User: The target is an AsnC family transcriptional regulator from an Oceanospirillaceae bacterium: MACVFVQIRCNPGKTYAVADAIYEREIASELFSTSGDYDLLMKLYIPAEEDVGRFINDNLLGIEGISRSLTTLTFKAF

The starting binder is a nanobody, with each chain numbered sequentially: QVQLQESGGGLVQAGGSLRLSCAASGSVFSSDMMGWYRQAPGKQREFVAISYLRNRFYAGSVKGRFTISRDNAKNTVYLQMNSLEPEDTAVYYCNVENEDNNYWGQGTQVTVSA

Here is the predicted structure of the unmutated complex.
Amino acid sequence: MACVFVQIRCNPGKTYAVADAIYEREIASELFSTSGDYDLLMKLYIPAEEDVGRFINDNLLGIEGISRSLTTLTFKAF
Amino acid sequence: QVQLQESGGGLVQAGGSLRLSCAASGSVFSSDMMGWYRQAPGKQREFVAISYLRNRFYAGSVKGRFTISRDNAKNTVYLQMNSLEPEDTAVYYCNVENEDNNYWGQGTQVTVSA
């Protein structure tokens, strides 16, 4: 299982609605609000053979209020 | 501490079906990864299927034939194996993994005859 982080930038005033939508989909191991250019940080685990980009896009499809996402794969925890 | 007990393995003809069960003792949460790996003779252990929260993942070789399901009230994970092929022959291992721990069952043999 690979650990994946997704940073999510929300339209103004939409962060809590987007967070609720992600929470209801029950796909994220952890979900945080963040400061900076992005508003939410999602953590999940995906098998190495899975198409990570497609999985993330499919699970964010239909959530209104997302302006941008950035997916970061990790290789090793220290 | 979690202990895992697999059941449901056996001998089946090609095209047949089996259902594997794995009961976990101890605390297992819906966010913990529960699933199945397999190891054929002379091969490395390979991923088969994993479930956590609403996520369900399958190895490409079993997609459409195998279905993972989970009963969180019973701390039990199931693997429904349909359209079995001789290359599915392996020892199937139950696995529970979370951030801190990784638990394995003893394995159950599945043999698919031509």

Where is the site?

Advisor: It spans target helix residues Y23, F55, D58 and N59, strand residues S29, E30, L44 and Y45, and loop residues M1, E26, I27, A28, P47, E49 and A77. The starting nanobody has no reliable pose. All structures and binding effects here are computed and remain experimentally untested.

User: How do L53I and N55R, in the binder's CDR2, alter recognition?

Advisor: Predicted recognition worsens. Neither version docks convincingly, so contacts cannot explain why. The starting design remains the parent, the best so far.

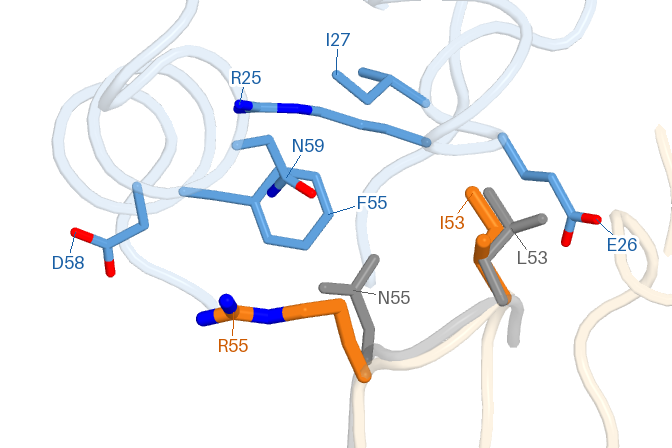
L53I and N55R near target E26, I27 and F55, with the old binder overlaid on the new pose (old side chains gray, new orange, target blue). Each close-up shows one of several predicted models, with close polar atoms joined by dashes; the description keeps to bonds found in a majority of the models.

User: What does L53S do to affinity?

Advisor: It reduces predicted affinity. Serine replaces a hydrophobic side chain with a small polar one, but the pose stays uncertain and the edit is dropped.

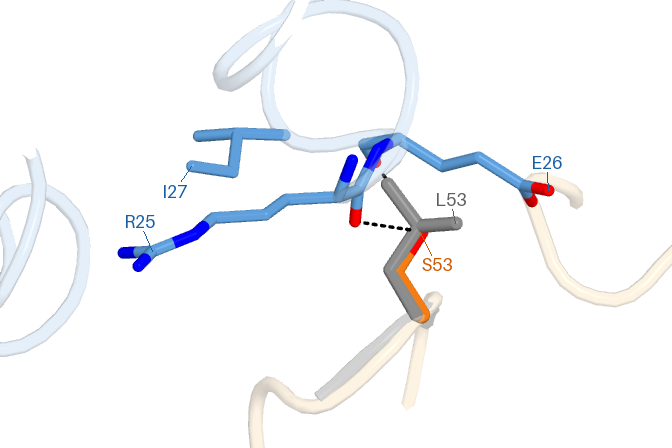
L53S near target R25, E26 and I27, with the old binder overlaid on the new pose.

User: What would you expect of L53Y?

Advisor: Probably weaker binding. An aromatic ring also fails to settle the pose, leaving no contacts to interpret. The parent stands.

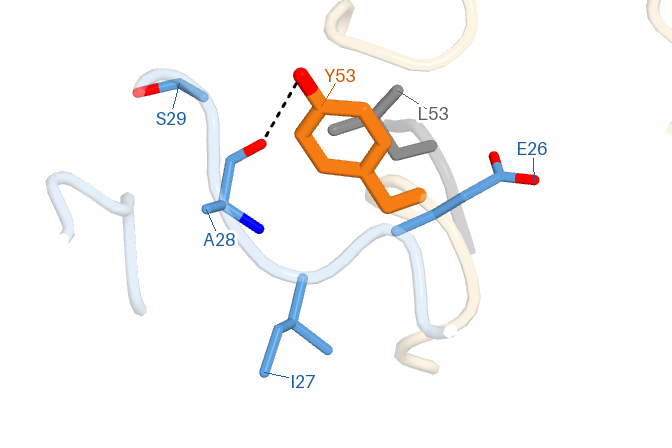
L53Y near target E26, I27, A28 and S29.

User: How do M33L and Y52H change recognition?

Advisor: Modelled recognition improves, and a credible pose appears. L33, in CDR1, rests against target M1 and Y45. H52, in CDR2, packs against target Y45 and hydrogen-bonds to target S29 through both backbone and side chain. Leucine plausibly suits the hydrophobic patch and histidine its polar edge, though their contributions cannot be separated. Both enter the parent.

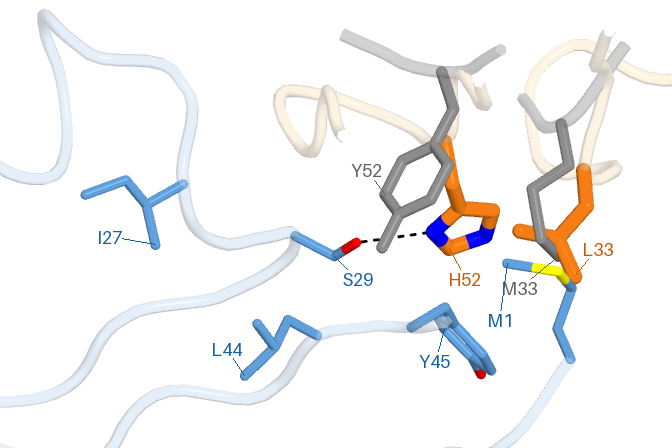
M33L and Y52H with target M1, S29 and Y45.

User: What happens to affinity with L33W and R56K?

Advisor: Predicted affinity falls, and the pose becomes unreliable. In the parent, L33 meets target M1 and Y45, while CDR2's R56 lies against target E26 and pairs with it backbone to backbone. Lysine could keep that bond, so tryptophan's bulk is a suspect, but unproven. Neither is kept.

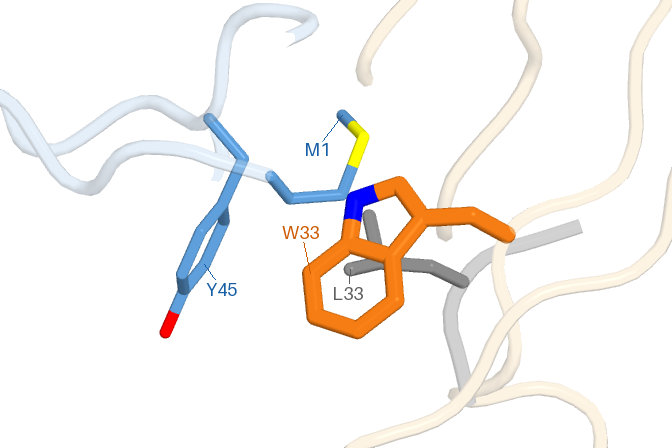
L33W with target M1 and Y45.

User: Would I50V affect binding strength?

Advisor: Probably not appreciably. One carbon shorter, this CDR2 residue still touches target M1 but loses target Y45, suggesting that second contact is dispensable. The parent keeps isoleucine.

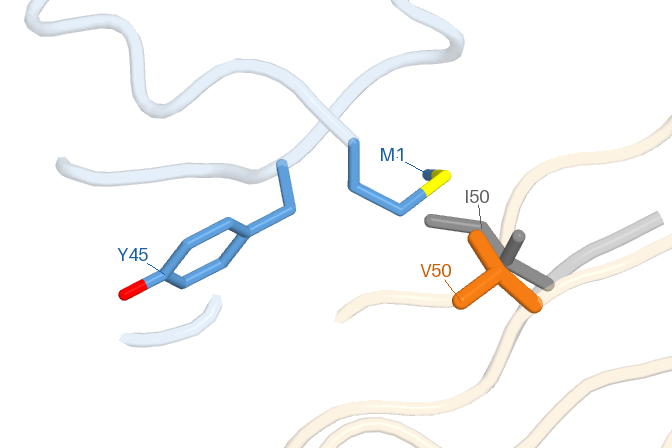
I50V with target M1 and Y45.

User: How does recognition respond to L33A and F57L?

Advisor: It worsens in the prediction. Alanine loses target Y45 and only grazes M1. In CDR2, F57 contacts target L44, Y45, I46, F55 and N59, whereas leucine reaches just I27 and F55. Thinner packing at either position could be responsible, and both edits are discarded.

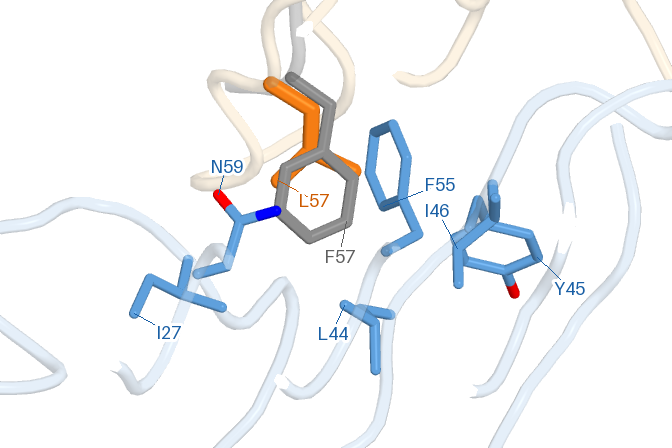
F57L with target I27, L44, Y45, F55 and N59.

User: What does I50K do to affinity?

Advisor: It lowers computed affinity, and no dependable pose remains. Isoleucine sits against target M1 and Y45, where burying a charge is probably costly. The parent is unchanged.

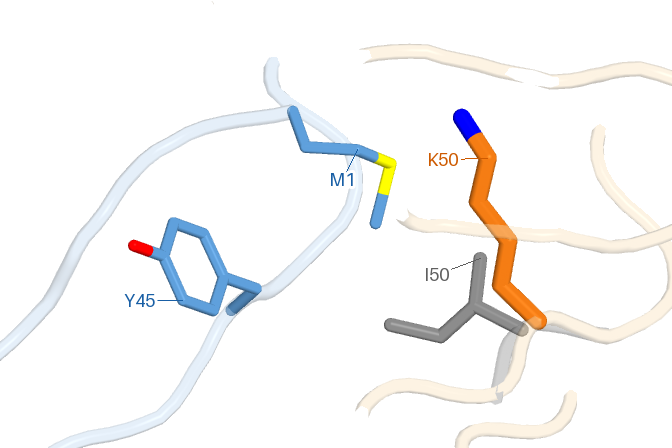
I50K near target M1 and Y45, with the variant overlaid on the earlier pose.

User: What do you expect from N55K with F57G?

Advisor: Probably far weaker binding, with no settled pose. The parent's N55 hydrogen-bonds to the backbone of target I27 and Y45 and nestles against S29 and L44. Lysine may not fit there, while glycine removes all of F57's side-chain packing. Neither carries forward.

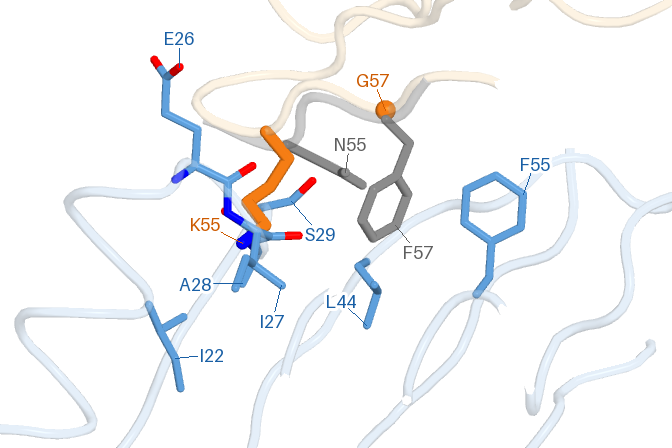
N55K and F57G near target I27, S29, L44 and F55, with the variant overlaid on the earlier pose.

User: How does F57Q alter recognition?

Advisor: Predicted recognition improves. Glutamine gives up the ring's contacts with target L44, Y45 and I46, but still touches target F55 and forms hydrogen bonds to N59 and the I27 backbone. Binder N55 also gains contact with target A28. Satisfying polar groups apparently outweighs the lost packing, something leucine's side chain cannot do. F57Q joins the parent.

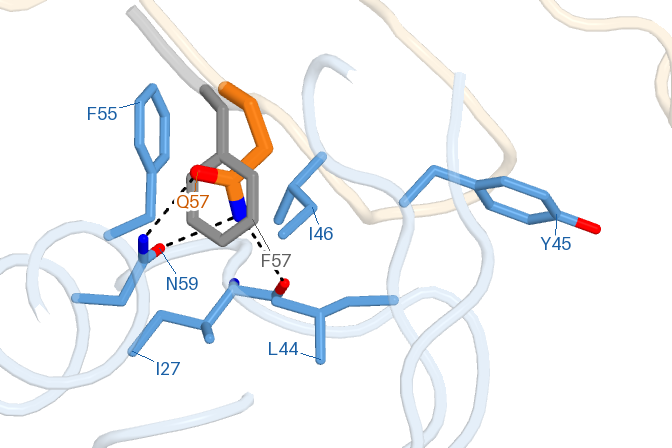
F57Q with target I27, F55 and N59.

User: What do N55R and E99D do to affinity?

Advisor: They reduce predicted affinity sharply. Arginine keeps asparagine's hydrogen bonds and reaches target F55. Binder H52 and L53 gain packing against target S29 and E30, respectively, but binder Q57 loses its bond to target N59, and framework F47 leaves target M1. CDR3 position 99 has no lasting contact either way. Arginine may displace its neighbours, though this round does not isolate it. The parent stays.

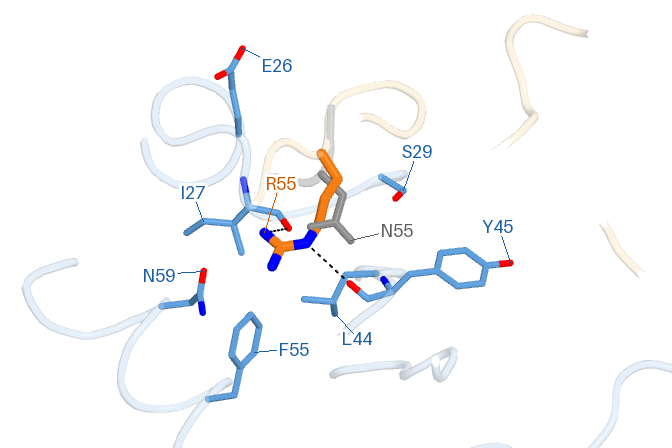
N55R with target I27, S29, Y45, F55 and N59.

User: What would N55S do to binding strength?

Advisor: Probably strengthen it greatly. Serine keeps a hydrogen bond to the target's I27 backbone and packs against A28 and S29, while shedding the bonds to Y45 and A28 and some packing, including L44. The lost contacts do not explain the gain; perhaps a smaller residue lets the loop sit with less strain. This becomes the parent.

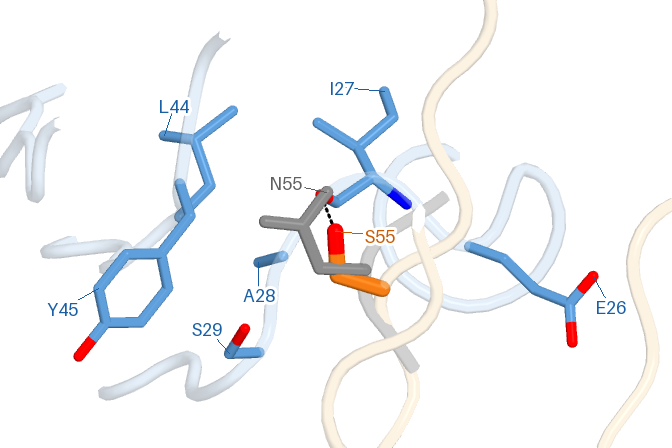
N55S with target I27, A28, S29 and Y45.

User: How do L33Y and L53A affect recognition?

Advisor: Modelled recognition is much worse. Tyrosine still meets target M1 and Y45, and alanine still touches target S29, so the contacts reveal little. Crowding at 33 or lost bulk at 53 might be the cause. Both are set aside.

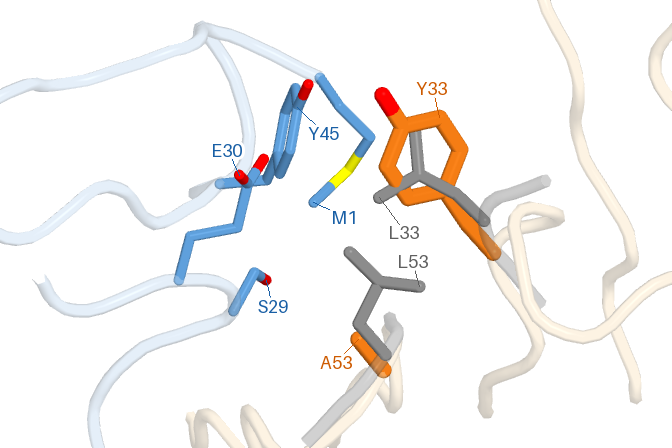
L33Y and L53A with target M1, S29, E30 and Y45.

User: And affinity with L53I alone?

Advisor: Predicted affinity is about the same. Isoleucine lies against target S29 as leucine does, so branching seems unimportant here. The parent retains leucine.

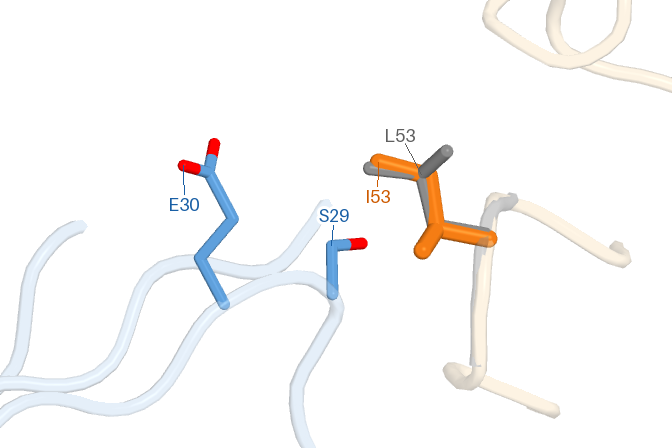
L53I with target S29 and E30.

User: What would you expect of L33F with R54M?

Advisor: Probably much weaker binding. Phenylalanine keeps leucine's partners, target M1 and Y45. In CDR2, methionine still touches target Y23 but loses arginine's hydrogen bond to that backbone and its contact with acidic E26. Either those losses or the ring's bulk could matter, and the parent stands.

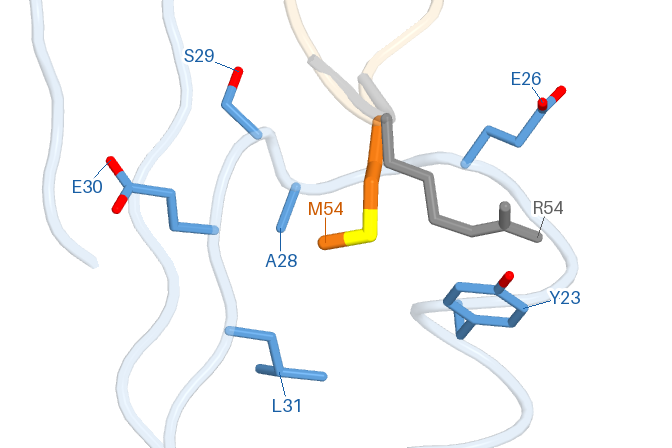
R54M with target Y23 and E26.

User: How does L53F change recognition?

Advisor: Computed recognition is essentially unchanged. The ring contacts target S29 just as leucine does, suggesting spare room but little to gain. The edit is not adopted.

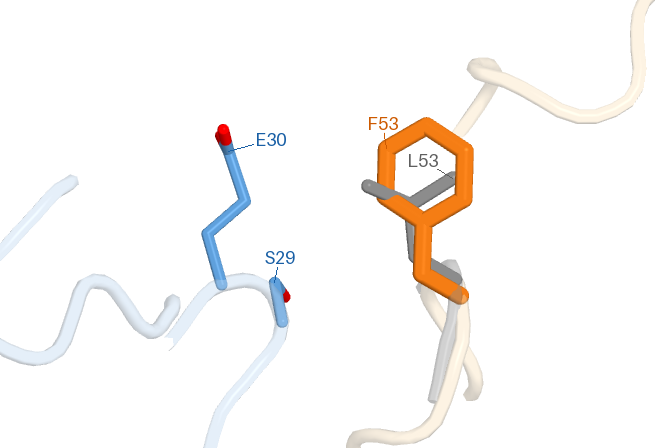
L53F with target S29 and E30.

User: Which design comes out best?

Advisor: The one carrying M33L, Y52H, N55S and F57Q, with a confidently modelled interface and far better predicted binding than the start: QVQLQESGGGLVQAGGSLRLSCAASGSVFSSDLMGWYRQAPGKQREFVAISHLRSRQYAGSVKGRFTISRDNAKNTVYLQMNSLEPEDTAVYYCNVENEDNNYWGQGTQVTVSA

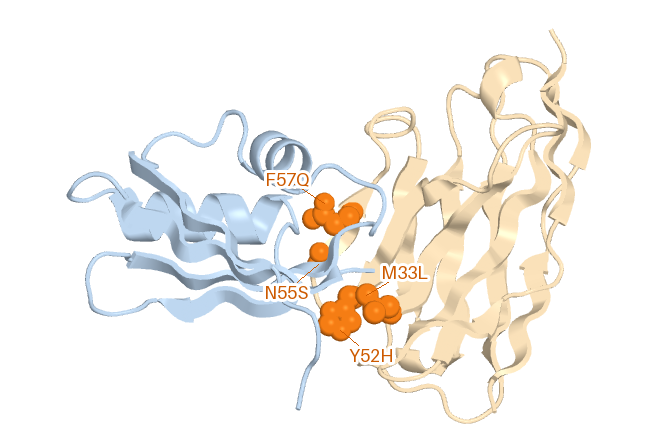
The final complex, with the target pale blue, the binder pale orange and side chains that differ from the start as orange spheres.

User: What does this target want from a binder?

Advisor: The predictions favor hydrophobic cover for target M1, supplied by binder L33, F47 and I50, with L33 also meeting target Y45 and CDR3's E97 hydrogen-bonding to M1's backbone. Valine is tolerated at 50, but lysine is best avoided. Leucine looks safest at 33, although smaller and aromatic replacements appear only alongside other edits.

CDR2 carries most of the remaining interface through hydrogen bonds: H52 to target S29, R54 to Y23, R56 to E26, S55 to I27, and Q57 to I27 and N59. The clearest predicted preferences are small, polar serine at 55 and glutamine's amide at 57. Long, positively charged residues at 55 occur only in poorer designs, always with a second edit. In the docked binder, position 53 accepts leucine, isoleucine or phenylalanine. Well-placed polar groups appear to matter more than extra bulk.